Engineer: How does a binder grip a surface where greasy proline and aromatic rings lie among charged arginines? That is the problem posed by this site on a DUF1768 domain-containing protein from Deinococcus.

The target sequence is: MIIDRFRGEAFFLSNFYPHPVRLGGALYPSAEAAFQAAKTLDPVQRERIRACPTPAAARAAGRRVTLRPGWDALRLDVMRGIIRQKFRDPRLARALLATGDAHLEEGNAHGDRFWGTVGGQGENWLGRMLMETRAELQAHVPERA

The starting minibinder, of 80 residues, is: MKKKKKKKLAKKVKKKYKKILKKLKNPENYYANLFFFEFEGKIYAHLFVFEEDDSEPKYQIALSDPDEEPKVYENDEDDQ

A model of the two together, with the target as the first chain:
């Protein structure tokens, strides 16, 4: 089974899903907002992103930040940490476990082959990190008598 | 108590969505999901609008005050 569109019942897999994510002692309204804020060390720019009413607005603001040094080398670890934190929530953890062994893929039409796929082609780092997190949760599921 | 506010917020964001659909060439290729999100003491209705072939919403329609008009945010595809 494959889940290749993070919408409908699968929207909780998207970085746009409304759910609080903590970064640097502050709560962000989505994983997307937290990721965009992590691109900068400037606390004023971080607060502007945190206050955005939507993940789309947070992404737009994130394009204009002063990038922290070495961002390209950090972005995978930053995203992985955000995803792991998001899925510490028991409801989201149960939903992720309920995907079983399905292949998770962020299919998109806007050319993002790094975080997702276009026509099934790409690195799919978001999907890979979601599947990594799912495997970690499966390893910690309490055994039943 | 919050049920009545959520219903009013939902009605307004759905009405705004219908107006957007009338402007679209192929409205049947769009899907929308409604979510309520409580954050920092406010309740938001978010309607995420998706195209058939994308995991990322094309639009987000948001409202937290039932006496205001919903705001429409377009996902910026110009960076693509």
């Amino acid at each position: 089974m494959i889940i290749d569109r993070f919408r409908g019942e699968a929207f909780f897999l998207s970085n746009f899903y409304p759910h609080p994510v903590r970064l640097g002692g502050a709560l962000y309204p989505s994983a997307e907002a937290a990721f965009q804020a992590a691109k900068t060390l400037d606390p004023v720019q971080r607060e502007r992103i945190r206050a955005c009413p939507t993940p789309a607005a947070a992404r737009a603001a994130g394009r204009r930040v002063t990038l922290r040094p070495g961002w390209d080398a950090l972005r995978l670890d930053v995203m992985r940490g955000i995803i792991r934190q998001k899925f510490r929530d028991p409801r989201l953890a149960r939903a992720l476990l309920a995907t079983g062994d399905a292949h998770l893929e962020e299919g998109n039409a806007h050319g993002d082959r790094f975080w997702g796929t276009v026509g099934g082609q790409g690195e799919n780092w978001l999907g890979r990190m979601l599947m990594e997190t799912r495997a970690e949760l499966q390893a910690h599921v309490p055994e039943r008598a | 108590m919050k049920k009545k506010k959520k219903k009013k917020l939902a009605k307004k964001v759905k009405k705004k969505y219908k107006k957007i659909l009338k402007k679209l060439k192929n409205p049947e290729n769009y899907y929308a999901n409604l979510f309520f999100f409580e954050f920092e003491g406010k309740i938001y209705a978010h309607l995420f609008v998706f195209e058939e072939d994308d995991s990322e919403p094309k639009y987000q329609i948001a409202l937290s005050d039932p006496d205001e008009e919903p705001k429409v945010y377009e996902n910026d595809e110009d960076d693509q």

Analyst: All structures and binding effects here are predicted from modelled interfaces, not measured. Each candidate is compared with the template, the best design so far, and mutations always refer to the binder.

Engineer: Judge F37Y/D54N: does binding drop?

Analyst: Yes, predicted binding drops sharply. In the template, first-strand Phe37 lies against target Pro18, His19, Pro20 and Pro29, while loop residue Asp54 hydrogen-bonds to the target's Ala109 backbone. The candidate cannot be placed reliably, and neither mutation can be blamed individually.

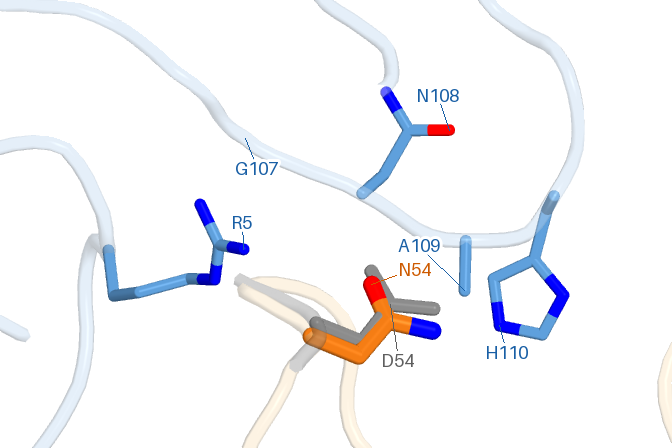
D54N near target Asn108 and Ala109, with the old side chain gray, the new one orange and target residues blue. Throughout, dashed lines are the polar contacts of just the one model drawn; the text counts only contacts that most of the models share.

Engineer: Does F48Y/A62I raise, lower or preserve binding?

Analyst: It raises predicted binding and becomes the template. On the second strand, Tyr48 adds a hydroxyl and keeps phenylalanine's packing against target Phe11 and Pro18. On the third, the larger Ile62 grazes target Pro53 as well as Thr54. Binder Asn33 and Asn75 also settle against target Gly8 and Ala56, respectively, suggesting a closer fit that either mutation could supply.

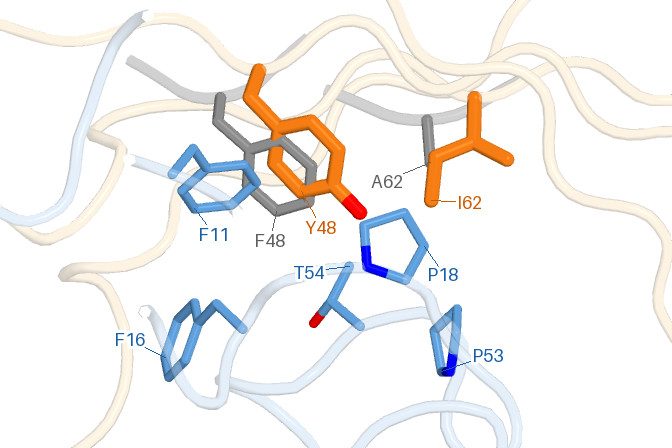
F48Y/A62I with target Phe11, Pro18, Pro53 and Thr54.

Engineer: Does binding survive N33L/Y73K/D78N intact?

Analyst: No, it weakens greatly in the prediction, leaving no dependable placement. Leucine cannot make first-strand Asn33's hydrogen bond to the target's Gly8 backbone, and lysine puts a charge where fourth-strand Tyr73 covers target Pro53 and Thr54. Either could matter more than changing Asp78, which has no lasting contact.

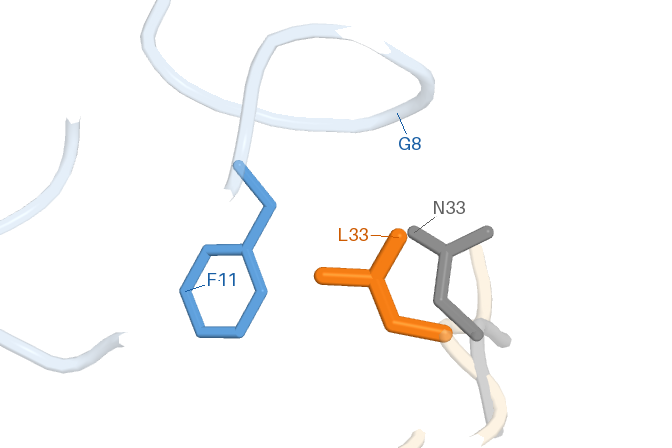
N33L beside target Gly8 and Phe11.

Engineer: Relative to the template, is Q60R/Y73L tighter or looser?

Analyst: Far looser, as modelled, with an uncertain bound arrangement. Third-strand Gln60 and Tyr73 both rest on target Thr54 in the template. A longer, charged side chain or the loss of the ring may spoil that patch.

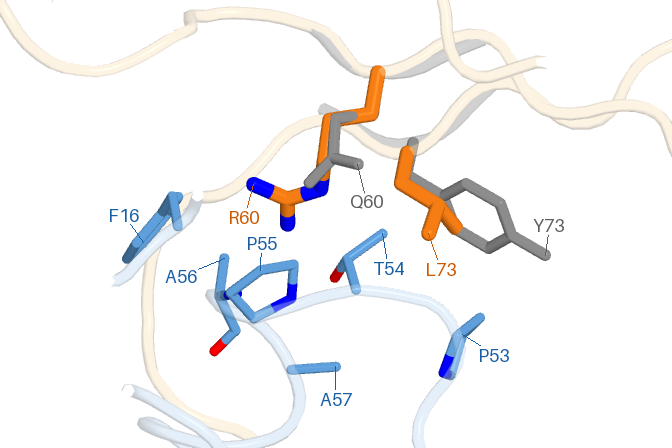
Q60R/Y73L laid onto the template's pose, near target Pro53 and Thr54.

Engineer: Which direction does binding move with F50E/D53E?

Analyst: Downward, by prediction. Second-strand Glu50 gains a salt bridge to target Arg7 but loses phenylalanine's contact with target Phe11. Loop position 53 gives up its backbone hydrogen bond to target Arg5, and binder Tyr31 and Asn33 lose their hold too. The new charge pair apparently cannot repay those losses.

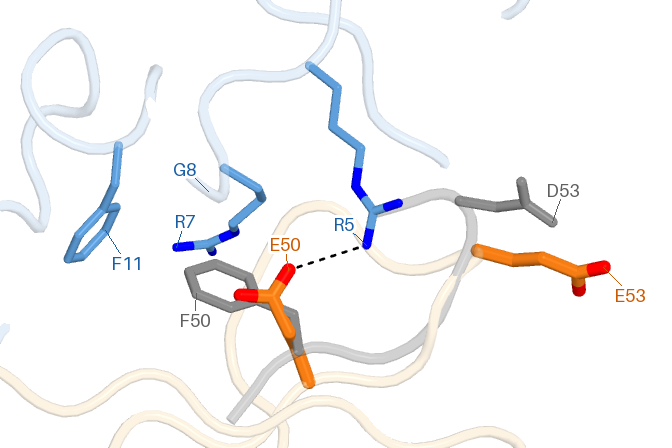
F50E/D53E with target Arg5, Arg7 and Phe11.

Engineer: Is K6M/F39L/E40D worth synthesizing for tighter binding?

Analyst: No, it is predicted to bind far worse. First-strand Phe39 spans target Pro20, Leu27, Tyr28 and Pro29, whereas leucine reaches only Leu27 and Pro29. Asp40 keeps the loop's salt bridge to target Arg50, and helix position 6 makes no steady contact either way. Reduced nonpolar coverage is the likeliest cause, though it is not isolated.

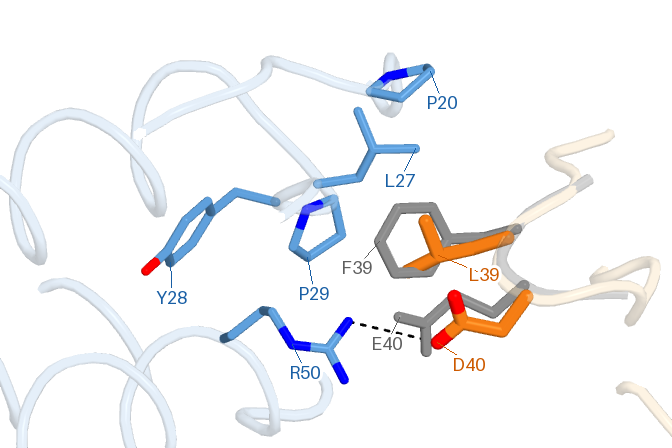
F39L/E40D with target Pro20, Leu27, Tyr28, Pro29 and Arg50.

Engineer: Judge F37M: does binding drop?

Analyst: No, predicted binding climbs, and Met37 joins the template. It meets the same target residues as phenylalanine: Pro18, His19, Pro20 and Pro29. Binder His46 now reaches target Pro18, and Tyr48 hydrogen-bonds to the target's Phe16 backbone, although Glu51 loses its backbone bond to target Arg7. Flexible methionine may let the neighboring strand seat better.

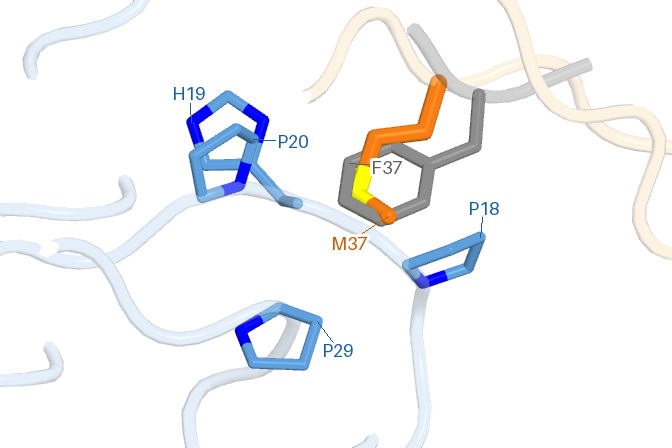
F37M among target Pro18, His19, Pro20 and Pro29.

Engineer: Does E40D/S55D/N75E raise, lower or preserve binding?

Analyst: These loop mutations lower predicted binding. Asp40 still pairs with target Arg50. Position 55 trades a hydrogen bond to target Gly107 for bonds to Ala109 and His110. Glu75 loses asparagine's contact with target Ala56, and binder Glu52 loses its backbone bond to target Arg7. Those losses may outweigh the gains.

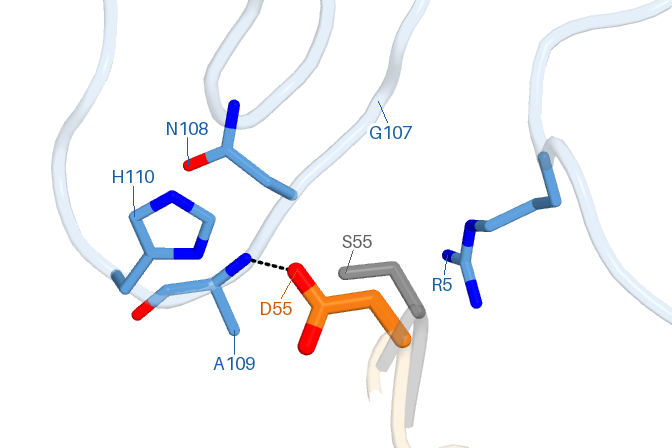
S55D beside target Gly107, Asn108, Ala109 and His110.

Engineer: Does binding survive F39M intact?

Analyst: Yes, it is predicted to stay about level, and the template keeps Phe39. Methionine covers the same target patch, including Pro20 and Tyr28, which leucine misses. Reach may therefore matter more here than aromaticity.

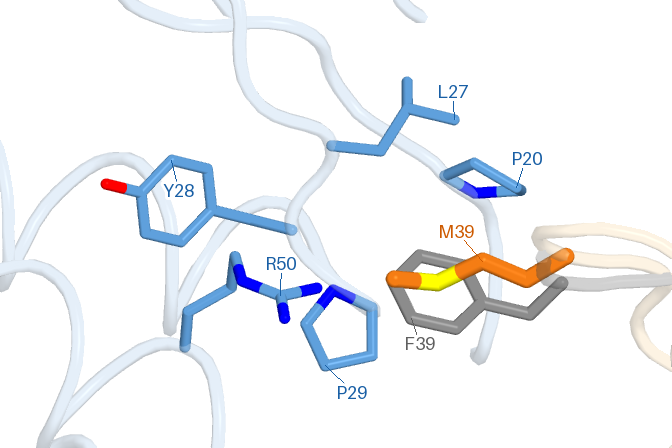
F39M against target Pro20, Leu27, Tyr28 and Pro29.

Engineer: Is N75E alone tighter or looser than the template?

Analyst: Looser, in the prediction. The contact with target Ala56 disappears again, and binder Ser55 loses its bond to the target's Gly107 backbone. The shorter, neutral asparagine seems to suit this setting better.

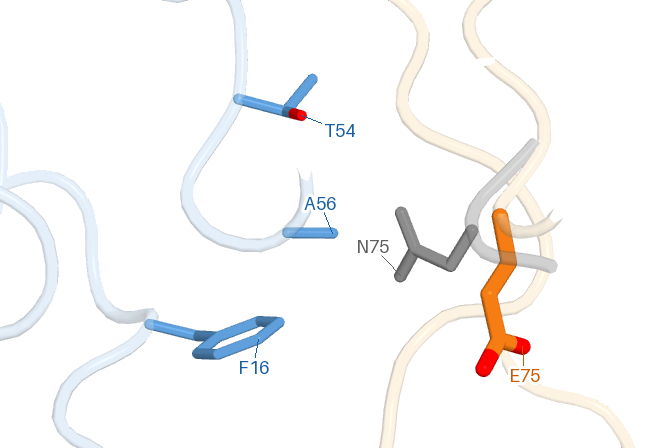
N75E near target Thr54 and Ala56.

Engineer: Which direction does binding move with D78L?

Analyst: Nowhere; predicted binding stays flat, so Asp78 remains. This loop aspartate has no stable partner, and leucine only brushes target Ala57 and Ala60, probably burying too little surface to help.

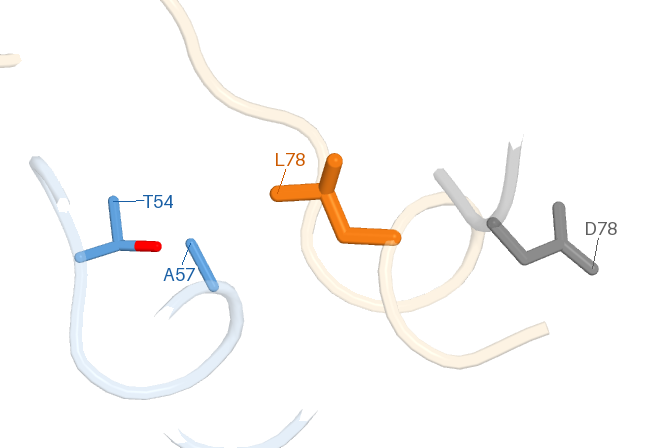
D78L near target Thr54 and Ala57.

Engineer: Is Y73F worth synthesizing for tighter binding?

Analyst: Probably not; computed binding looks unchanged, and Tyr73 stays. Phenylalanine covers target Pro53 and Thr54 as tyrosine does, suggesting that the ring does the work and the hydroxyl is dispensable.

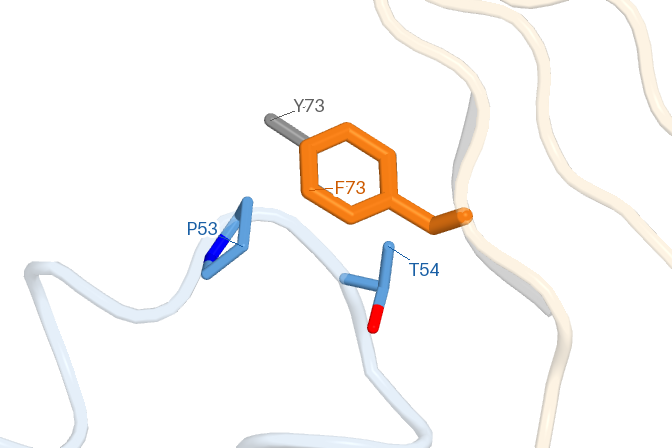
Y73F against target Pro53 and Thr54.

Engineer: Judge F39Y/Y48L/Y73V: does binding drop?

Analyst: Yes, predicted binding drops steeply, and no trustworthy complex emerges. Tyr39 brings a hydroxyl to a largely nonpolar patch, Leu48 cannot make tyrosine's bond to target Phe16, and Val73 offers target Pro53 less surface than a ring. Any of these could contribute.

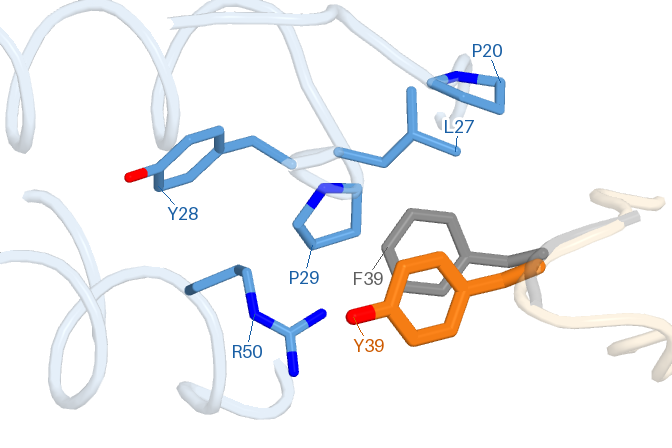
F39Y laid onto the template's pose, near target Pro20, Leu27, Tyr28 and Pro29.

Engineer: Does I62R raise, lower or preserve binding?

Analyst: It lowers predicted binding. Isoleucine only skims target Pro53 and Thr54, while arginine presses on Pro53 and hydrogen-bonds to its backbone. The contacts do not explain the decline, though stripping water from a charge may cost more than that bond returns.

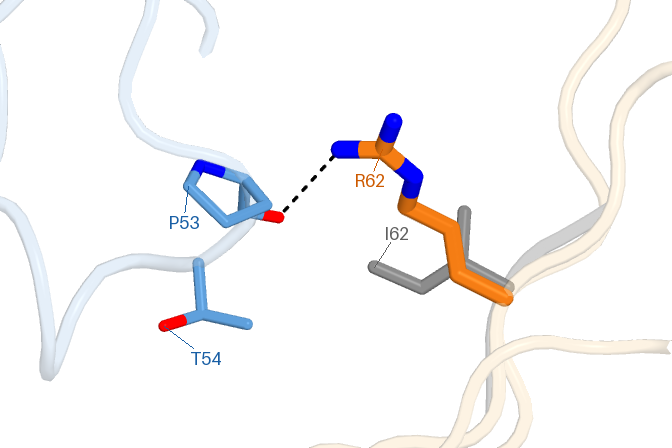
I62R beside target Pro53 and Thr54.

Engineer: Does binding survive F39M/Q60V/N75E intact?

Analyst: Yes, essentially intact as modelled, and the template stays. Met39 covers phenylalanine's patch, and Val60 keeps glutamine's contact with target Thr54. Glu75 now touches target Ala56 and hydrogen-bonds to Thr54, although binder Ser55 again loses its bond to target Gly107. Perhaps the smaller valine makes room for a glutamate that is unfavorable alone.

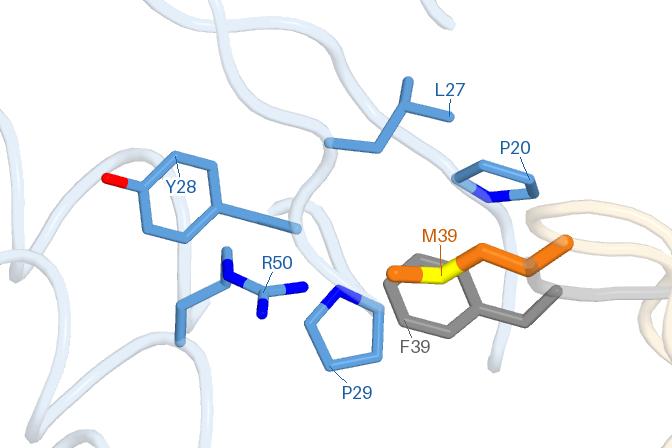
F39M with target Pro20, Leu27, Tyr28 and Pro29.

Engineer: Relative to the template, is N33M/E52K/S55D tighter or looser?

Analyst: Tighter, by prediction, and all three mutations carry forward. Met33 stays against target Gly8 without asparagine's hydrogen bond. Position 52 loses its backbone bond to target Arg7, and binder Phe50 also leaves that arginine. Asp55 replaces serine's bond to target Gly107 with salt bridges to Arg5 and Arg7. That pairing plausibly helps, but S55D finds other partners in the losing E40D/S55D/N75E candidate, so any benefit seems to depend on context.

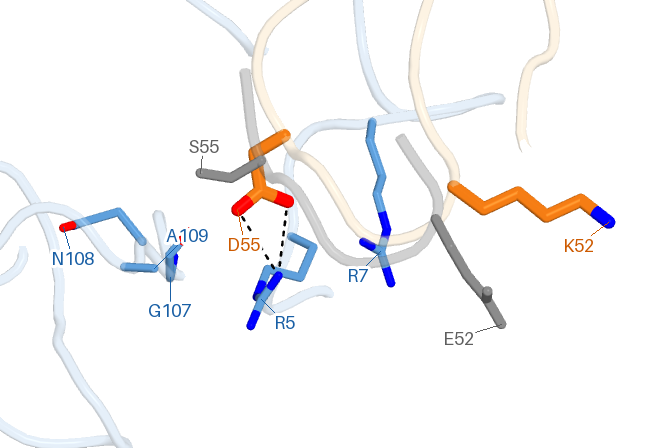
S55D and E52K near target Arg5 and Arg7.

Engineer: Which design is best overall?

Analyst: The one carrying N33M/F37M/F48Y/E52K/S55D/A62I. Its interface is confidently modelled, and it is predicted to bind far better than the start.

Its sequence is: MKKKKKKKLAKKVKKKYKKILKKLKNPENYYAMLFFMEFEGKIYAHLYVFEKDDDEPKYQIILSDPDEEPKVYENDEDDQ

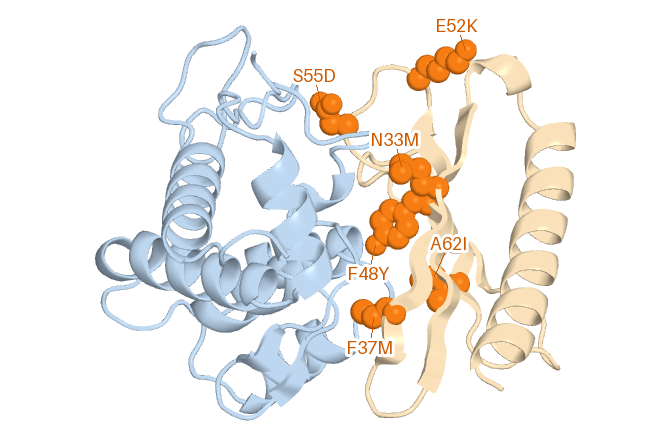
The whole final complex, with the target pale blue, the binder pale orange and side chains that differ from the start as orange spheres.

Engineer: What does this target want from a binder?

Analyst: The predictions favor strands that spread broad nonpolar side chains over the target's rings. Binder Phe35, Tyr48 and Phe50 gather on target Phe11, with Tyr48 also bonding to the target backbone. Around target Pro20 and Pro29, they favor methionine at binder position 37 and phenylalanine or methionine at 39. Over target Pro53, either tyrosine or phenylalanine serves at 73.

In the loops, the favored design pairs acids with target arginines: Glu40 with Arg50, Asp55 with Arg5 and Arg7, and Glu56 with Arg59. The predictions argue against arginine at binder position 62 and glutamate alone at 75. They also discourage replacing the rings at 39, 48, 50 or 73 with shorter branched or charged side chains, though that evidence comes only from combined mutations.